# An antibody Fv against YgaV

The starting design was an antibody Fv modelled against YgaV, an HTH-type transcriptional regulator from Escherichia coli. All structures and binding effects here were computed rather than measured, and may be mistaken.

Target sequence: MTELAQLQASAEQAAALLKAMSHPKRLLILCMLSGSPGTSAGELTRITGLSASATSQHLARMRDEGLIDSQRDAQRILYSIKNEAVNAIIATLKNVYCP

Starting design: VH: QVQLVQSGAEVKKPGSSVKVSCKASGYYFTILDISWVRQAPGQGLEWMGRIDPFNGNTNYAQKFQGRVTITADKSTSTAYMELSSLRSEDTAVYYCARSQFWFLPRGALGYWGQGTTVTVSS VL: QSVLTQPPSASGTPGQRVTISCSGSSSNIGKYGVNWYQQLPGTAPKLLIYDNNERPRGVPDRFSGSKSGTSASLAISGLQSEDEADYYCAAWDSSLNSLVFGGGIKLTVL

Modelled complex:
């Protein structure tokens, strides 16, 4: 495998990550999770202003894309960031847009 | 769980310096500001300053400008407050505190350390 | 002298409603959200209210905040003995470029 072919494969992986993050409501969720890992779906619903079902769809898609994990805590599901690159990207975006 | 754990109590002589540490855990350290707030015995809360751990930018209350230095170490997720030229009136409990949310950068302090007692006496 | 003004004390009886006031200026409360902190003896402050009237997770709804002009209020309904504490208002101040606190108010539950 050439060095160029390796770079092209890495670029595809990076683009998939950014595409999975590229929604305003997902960015809000990820900002919340960066500062408060273990936040429940109910609390995330309040932050997004979406319906509970719409918020759950975003959470499911981000989990399927490997951005976040979930863990059962008694009667609720708690979310946290799985991919460490997401934390770094969110911090950079916060520094640019919310100084 | 978000947690701020501070270094232990200090006894200092007038004219010396103190450096208090604040180890953050349970979140991504550079996403949110750390503030320092002190409370003299029987007195109210007094904001000293804050740091953005992402870029190291600081903002100090006028009263402490020139005597306080706030720093952060990303590699250890630790913030520091150093107060120099100590006087007896600097005897206080010193708290670190983290902003509640990224969209409230100006002052809602949702998470607090346990406090560090600094006693300045001759 | 604190930048925000609070009366030094207040009292109430269990089950009643008490209102705690905080007065500021156009550079702080008039411009930025008001936060409220509870401090039990020997403990760190705890955030009760942010952005005038929002409650963090775990704060009972009997605590409520409001703002009018350059003044703010914290209301505690259904007063309980464990509510006996010091209460501080806080806000950002644009002229001082600093977080400012009230002097604190000691609430006694009789």
């Amino acid at each position: 495998m050439t060095e160029l072919a390796q770079l092209q494969a890495s670029a595809e992986q990076a683009a998939a990550l950014l595409k999975a993050m590229s929604h305003p409501k997902r960015l809000l969720i990820l900002c919340m999770l960066s500062g408060s890992p273990g936040t429940s779906a109910g609390e995330l619903t309040r932050i997004t202003g979406l319906s509970a079902s719409a918020t759950s769809q975003h959470l499911a898609r981000m989990r399927d894309e490997g951005l976040i994990d979930s863990q059962r805590d008694a009667q609720r599901i708690l979310y946290s960031i799985k991919n460490e690159a997401v934390n770094a990207i969110i911090a950079t975006l916060k520094n640019v847009y919310c100084p | 769980q978000v947690q701020l754990v501070q270094s232990g109590a200090e006894v200092k002589k007038p004219g010396s310096s103190v450096k208090v540490s604040c180890k953050a855990s349970g979140y991504y350290f550079t996403i949110l500001d750390i503030s320092w707030v002190r409370q003299a015995p029987g007195q109210g809360l007094e904001w000293m300053g804050r740091i953005d751990p992402f870029n190291g930018n600081t903002n100090y209350a006028q009263k402490f400008q020139g005597r306080v230095t706030i720093t952060a170490d990303k590699s250890t997720s630790t913030a520091y407050m150093e107060l120099s030229s100590l006087r007896s009136e600097d005897t206080a409990v010193y708290y670190c505190a983290r902003s509640q949310f990224w969209f409230l950068p100006r002052g809602a302090l949702g998470y607090w350390g346990q406090g560090t007692t600094v006693t300045v006496s001759s | 002298q604190s930048v925000l003004t609070q009366p030094p004390s207040a009292s109430g009886t269990p089950g009643q409603r008490v209102t705690i006031s905080c007065s500021g200026s156009s550079s702080n409360i008039g411009k930025y959200g008001v936060n409220w902190y509870q401090q039990l003896p020997g403990t760190a402050p705890k955030l009760l209210i942010y952005d005038n009237n929002e409650r963090p997770r775990g704060v009972p709804d009997r605590f409520s905040g409001s703002k009018s002009g350059t003044s703010a209020s914290l209301a505690i309904s259904g007063l309980q003995s464990e509510d006996e504490a010091d209460y501080y208002c806080a806000a950002w101040d644009s002229s001082l470029n600093s977080l400012v606190f009230g002097g604190g108010i000691k609430l006694t539950v009789l």

Numbering ran sequentially along each chain, without an antibody scheme.

The heavy chain made most of the contact with a largely helical site. In CDR-H1, Tyr27 lay against target Gly35, while Tyr28 and Ile31 spanned target Ser34 and the helix around Ala91. In CDR-H2, Phe54 and Asn55 met that helix near target Asn95. The CDR-H3 aromatics Phe101, Trp102 and Phe103 covered a hydrophobic patch including target Leu28, Cys31, Met32 and Ile47. Light-chain Arg57 formed a salt bridge with target Glu43.

## CDR-H1 and CDR-L3

The first design carried heavy-chain p.Tyr28Met + p.Thr30Tyr + p.Leu32Gly and was predicted to be a far weaker binder than the start, which remained the incumbent, or best design so far. Heavy-chain Tyr28 had rested on target Asn87, Ala88 and Ala91, whereas the other two residues only grazed the target. Losing the ring was a plausible cause, but the new complex could not be modelled reliably.

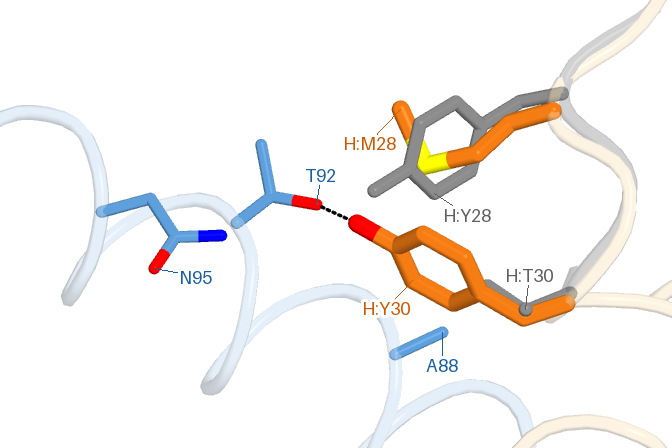
Heavy-chain p.Tyr28Met + p.Thr30Tyr near target Ala88, Thr92 and Asn95, with the old binder laid onto the new pose (old side chains gray, new orange, target blue). These views use one predicted model apiece and draw its polar contacts as dashes; the discussion ignores those that don't recur across predictions.

Light-chain p.Asn97Gly gave about the same predicted affinity as the incumbent and was not kept. Neither residue made lasting contact with the target from this CDR-L3 position, although some contacts shifted elsewhere.

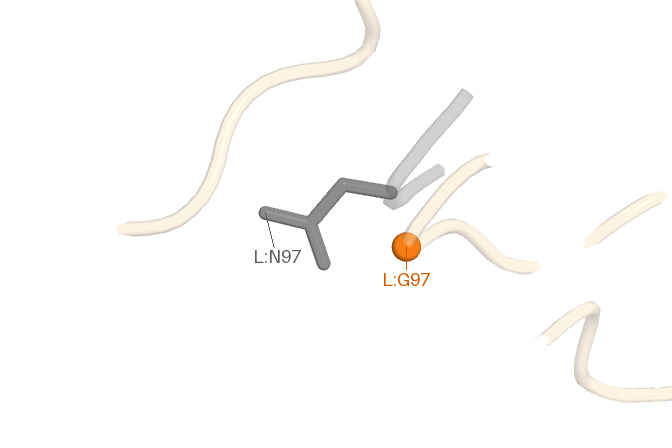
Light-chain p.Asn97Gly, with no target residue near enough to draw.

After heavy-chain p.Tyr28Ser + p.Ile31Leu, modelled binding was far worse than the incumbent's. The mutations removed the ring and reshaped a side chain that had fitted against target Ser34, Ile90 and Ala91. No trustworthy pose emerged, and neither mutation could be blamed alone.

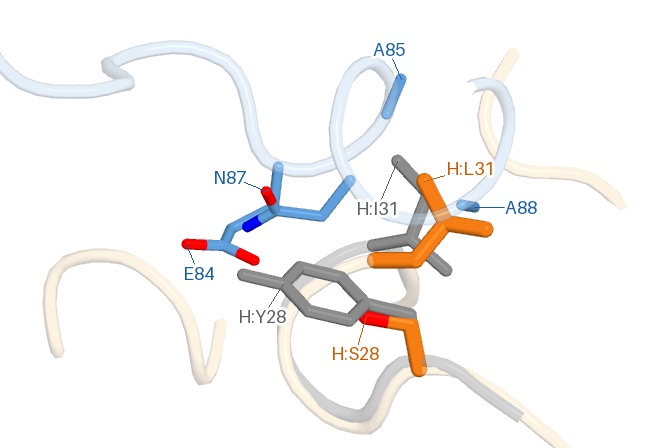
Heavy-chain p.Tyr28Ser + p.Ile31Leu near target Glu84, Ala85, Asn87 and Ala88, with the old binder laid onto the new pose.

## CDR-H3 and the surrounding loops

Against the incumbent, heavy-chain p.Asp52Asn + p.Trp102Phe won on predicted affinity by a wide margin, and both mutations were carried forward. Heavy-chain Asp52 had only brushed target Asn95, but the neutral amide hydrogen-bonded to it. Heavy-chain Trp102 had stretched across target Leu28, Cys31, Lys94 and Cys98, while the smaller phenyl ring settled on target Cys31 and Met32. Both polar pairing and a closer hydrophobic fit may have contributed.

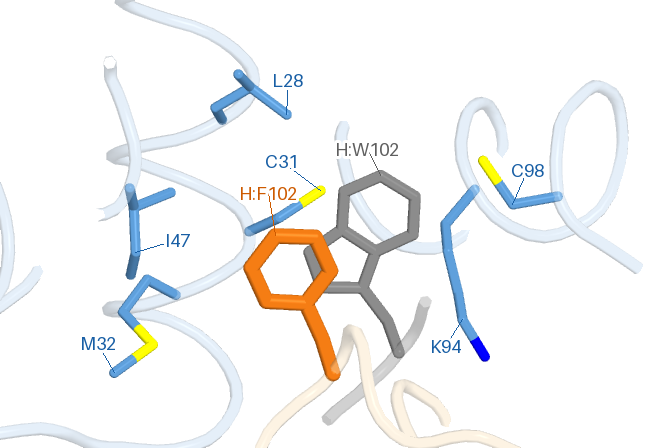
Heavy-chain p.Trp102Phe with target Leu28, Cys31, Met32, Ile47, Lys94 and Cys98.

With heavy-chain p.Ser99Leu + light-chain p.Asn53Asp + light-chain p.Asn97Gly, computed binding improved slightly, making this design the incumbent. None of these positions held a steady target contact before or after. Heavy-chain Ile31 newly reached target Cys31, but the contacts offered no direct explanation.

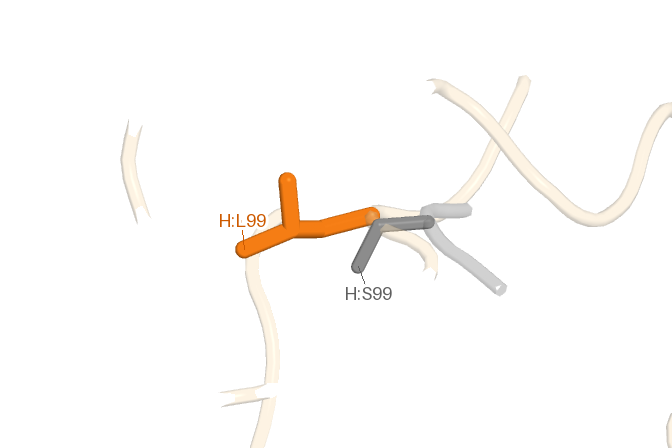
Heavy-chain p.Ser99Leu, with no target residue near enough to draw.

Built from that incumbent, the heavy-chain p.Phe102Leu design was expected to be a much weaker binder. The ring had by then covered target Leu28, Cys31 and Met32; leucine touched target Cys31 and Lys94 instead. Heavy-chain Phe103 picked up target Leu28 and Cys31, apparently without compensating. Hydrophobicity alone seemed insufficient here without a broad, flat face.

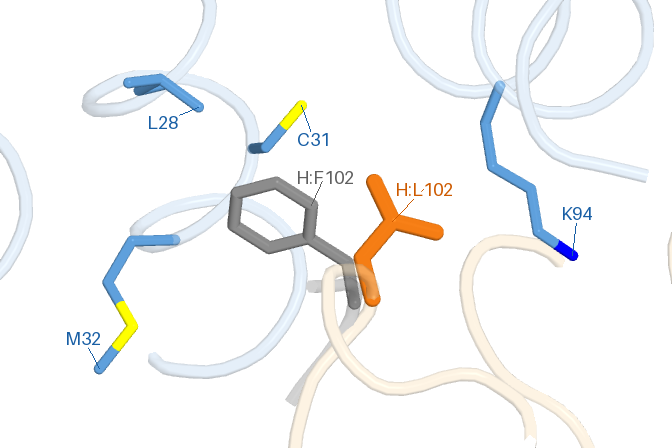
Heavy-chain p.Phe102Leu with target Leu28, Cys31, Met32 and Lys94.

## CDR-H1 and CDR-H2 along the target helix

Heavy-chain p.Tyr28His brought a loss of predicted affinity. Histidine preserved the backbone-to-backbone hydrogen bond with target Ser34 and the contact with target Asn87, but gave up target Ala88 and Ala91. A smaller, more polar ring probably covered those methyl groups less well.

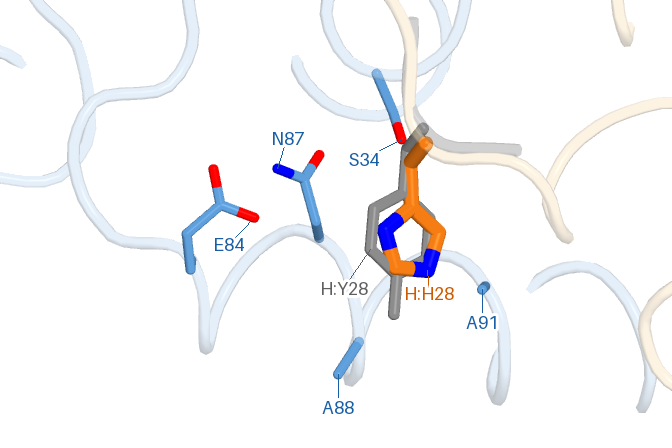
Heavy-chain p.Tyr28His with target Ser34, Glu84, Asn87, Ala88 and Ala91.

Modelled binding after heavy-chain p.Asn55His was on par with the incumbent's, and asparagine stayed. A hydrogen bond to target Asn95 became a packing contact with the same residue, seemingly an even exchange. Light-chain Arg57 also switched its salt bridge from target Glu43 to target Asp73.

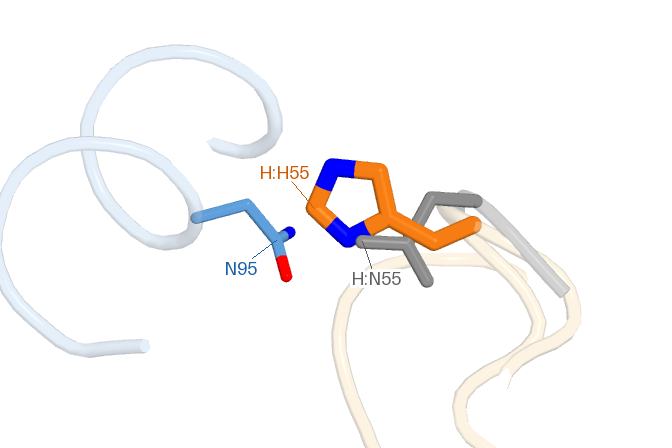
Heavy-chain p.Asn55His beside target Asn95.

Against the incumbent, heavy-chain p.Tyr27Leu lost heavily on predicted affinity. The tyrosine had lain over target Gly35 and Pro37, where a helix gave way to a loop. Glycine backbone and proline rings often suit aromatic faces, so leucine may have fitted poorly, though there was no dependable pose to confirm this.

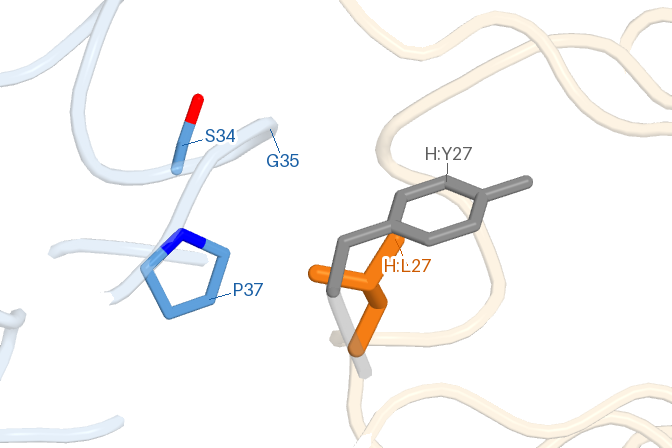
Heavy-chain p.Tyr27Leu with target Ser34, Gly35 and Pro37.

With heavy-chain p.Thr30Leu, computed binding improved slightly, and the mutation joined the incumbent. Threonine had only skimmed target Ala91 and leucine had no regular target partner, so the contacts did not explain the gain.

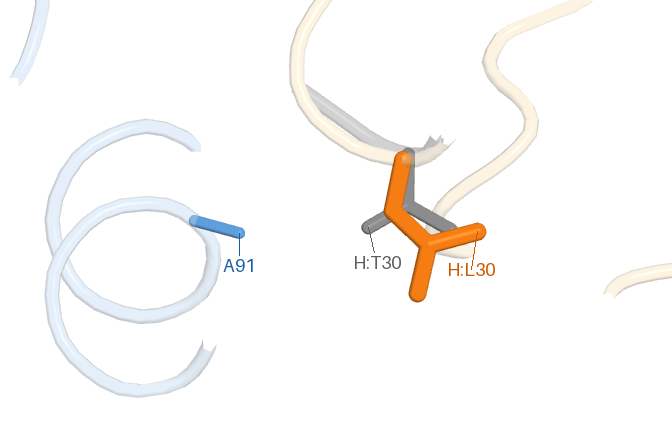
Heavy-chain p.Thr30Leu near target Ala91.

## The hydrophobic patch and its polar edges

Heavy-chain p.Phe102Leu, rebuilt on the new incumbent, was again predicted to be a far weaker binder. Leucine contacted target Cys31, Lys94 and Cys98 but let go of target Leu28 and Met32. As before, a salt bridge appeared between heavy-chain Asp33 and target Lys94 without rescuing the design.

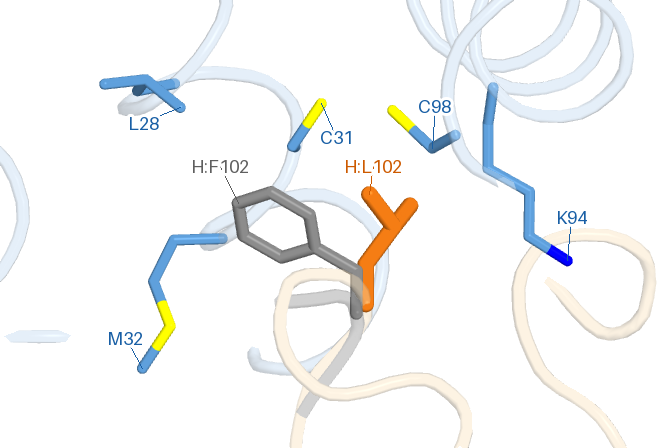
Heavy-chain p.Phe102Leu with target Leu28, Cys31, Met32, Lys94 and Cys98.

Heavy-chain p.Tyr28Glu produced a large loss of predicted affinity. The backbone bond to target Ser34 survived, but packing against target Ala88 and Ala91 vanished, and heavy-chain Ile31 lost target Ile90 and Ala91. A carboxylate probably suited this nonpolar surface badly, and the ring may also have supported its neighbour.

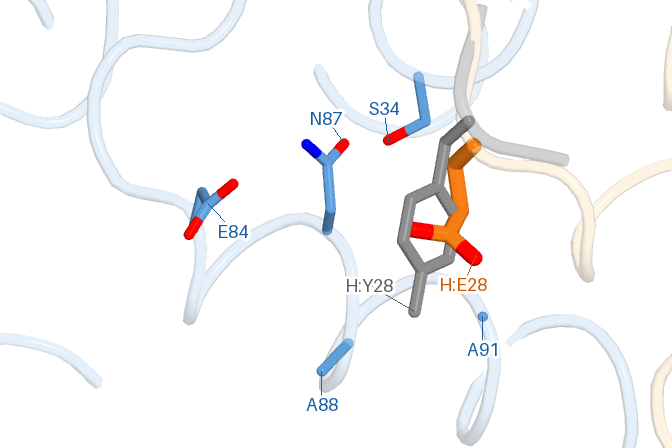
Heavy-chain p.Tyr28Glu with target Ser34, Glu84, Asn87, Ala88 and Ala91.

After heavy-chain p.Tyr28Ser + heavy-chain p.Ile31Leu + light-chain p.Glu54Gln, modelled binding was far worse than the incumbent's. Serine reached neither target Ala88 nor Ala91, and leucine kept isoleucine's contacts except for target Ala91. Neutral glutamine lost the salt bridge that light-chain Glu54 had made with target Arg46. The heavy-chain pair had already fared badly alone, so the value of that bridge remained unknown.

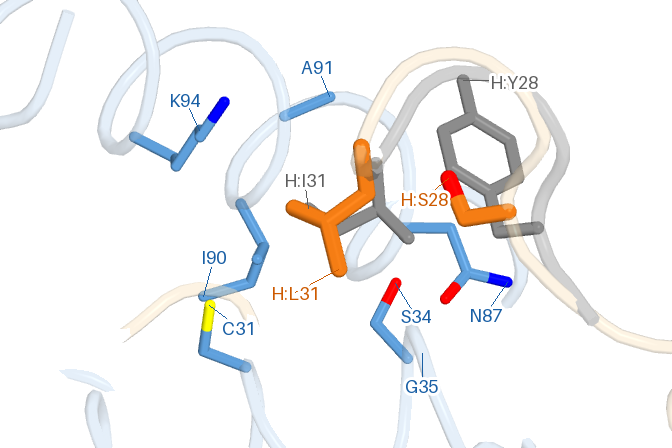
Heavy-chain p.Tyr28Ser + p.Ile31Leu with target residues including Ser34, Asn87, Ile90, Ala91 and Lys94.

Against the incumbent, heavy-chain p.Asn52His lost slightly on predicted affinity. Histidine gave up the hydrogen bond to target Asn95 and found no stable substitute. Heavy-chain Asn55 bonded to that target residue instead, which may have softened the loss.

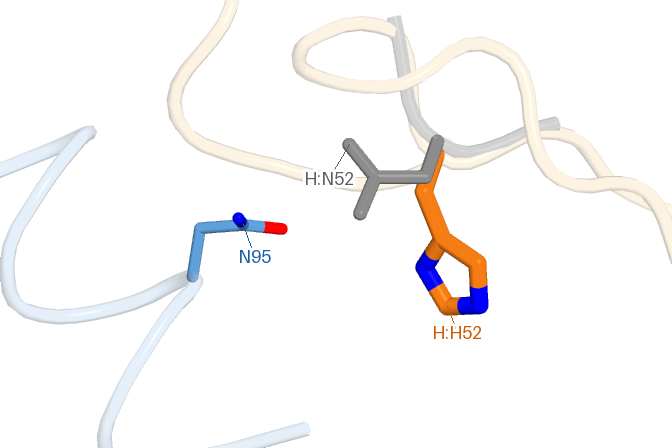
Heavy-chain p.Asn52His near target Asn95.

With heavy-chain p.Ile31Trp + p.Asn52His, computed binding worsened greatly, and the binder could not be placed with confidence. Heavy-chain Ile31 had nestled among target Cys31, Ser34, Ile90, Ala91 and Lys94. Since the histidine alone had cost little, crowding by the bulky indole was the likelier cause, although the mutations could have acted together.

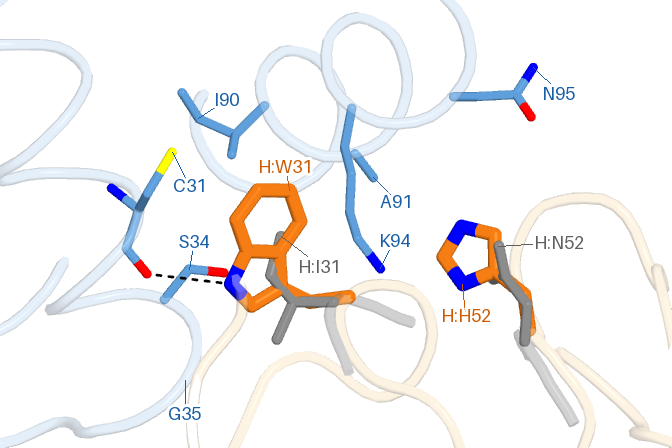
Heavy-chain p.Ile31Trp + p.Asn52His with target residues including Cys31, Ser34, Ile90, Ala91, Lys94 and Asn95.

The heavy-chain p.Phe102Trp design was expected to be a weaker binder than the incumbent. Tryptophan resumed its original contacts, reaching target Lys94 and Cys98 while leaving target Met32. This reversion suggested that phenylalanine had contributed to the earlier paired gain. Both leucine and tryptophan missed target Met32, pointing to shape rather than sheer size.

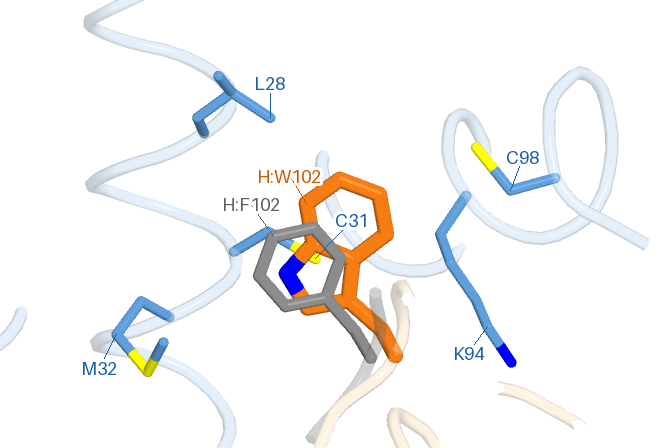
Heavy-chain p.Phe102Trp with target Leu28, Cys31, Met32, Lys94 and Cys98.

Heavy-chain p.Tyr28Met + light-chain p.Arg57Phe led to a loss of predicted affinity. Methionine, although hydrophobic, stayed by target Ser34 and Asn87 and missed both alanines. On the light chain, phenylalanine replaced a like-charge approach to target Arg76 with packing, but forfeited the salt bridge to target Glu43. The two effects could not be separated.

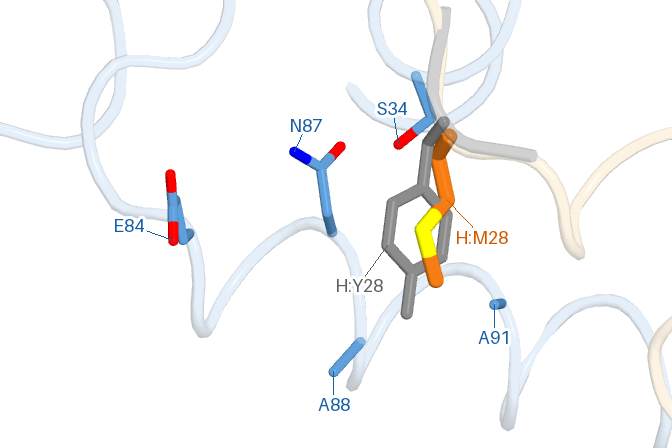
Heavy-chain p.Tyr28Met with target Ser34, Glu84, Asn87, Ala88 and Ala91.

Modelled binding after heavy-chain p.Tyr28His + p.Ile31Gln + p.Asn52Phe was far worse than the incumbent's. The histidine had already been unfavorable alone, glutamine put an amide at a mostly nonpolar site, and phenylalanine's side chain could not hydrogen-bond to target Asn95. With no reliable pose, each remained only a possible contributor.

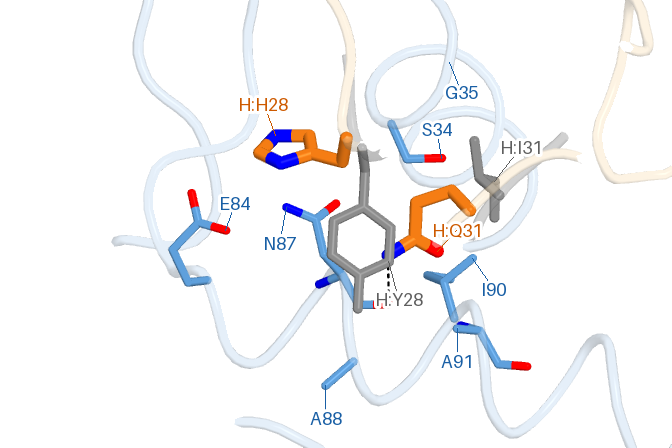
Heavy-chain p.Tyr28His + p.Ile31Gln with target residues including Ser34, Asn87, Ala88, Ile90 and Ala91.

## The whole interface

The best design carried heavy-chain p.Thr30Leu + p.Asp52Asn + p.Ser99Leu + p.Trp102Phe and light-chain p.Asn53Asp + p.Asn97Gly. It had a confidently modelled interface and was predicted to bind far better than the start.

Final design: VH: QVQLVQSGAEVKKPGSSVKVSCKASGYYFLILDISWVRQAPGQGLEWMGRINPFNGNTNYAQKFQGRVTITADKSTSTAYMELSSLRSEDTAVYYCARLQFFFLPRGALGYWGQGTTVTVSS VL: QSVLTQPPSASGTPGQRVTISCSGSSSNIGKYGVNWYQQLPGTAPKLLIYDNDERPRGVPDRFSGSKSGTSASLAISGLQSEDEADYYCAAWDSSLGSLVFGGGIKLTVL

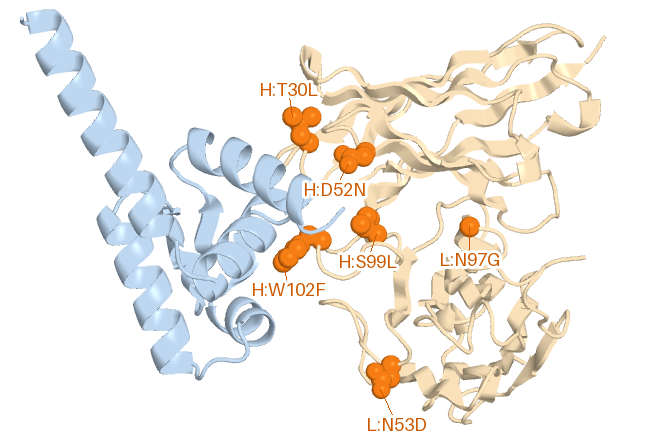
The final complex, with the target pale blue, the binder pale orange and side chains that differ from the start as orange spheres.

The predictions favored an interface carried by closely fitted heavy-chain side chains: aromatic Tyr27 over target Gly35 and Pro37, Tyr28 reaching target Ala88 and Ala91, compact, branched Ile31 between the target helices, and Phe102 on target Leu28, Cys31 and Met32. A small amide at heavy-chain position 52, paired with target Asn95, was mildly preferred to histidine. Light-chain Glu54 and Arg57 supplied charges opposite target Arg46 and Glu43, though neither was tested alone.

On the heavy chain, the predictions argued against leucine at position 27, smaller or charged replacements for Tyr28, and either leucine or tryptophan at position 102. They also disfavored replacing Ile31, although only in combined designs. Overall, they favored side chains shaped to cover the target's nonpolar surfaces, with matched polar partners around them.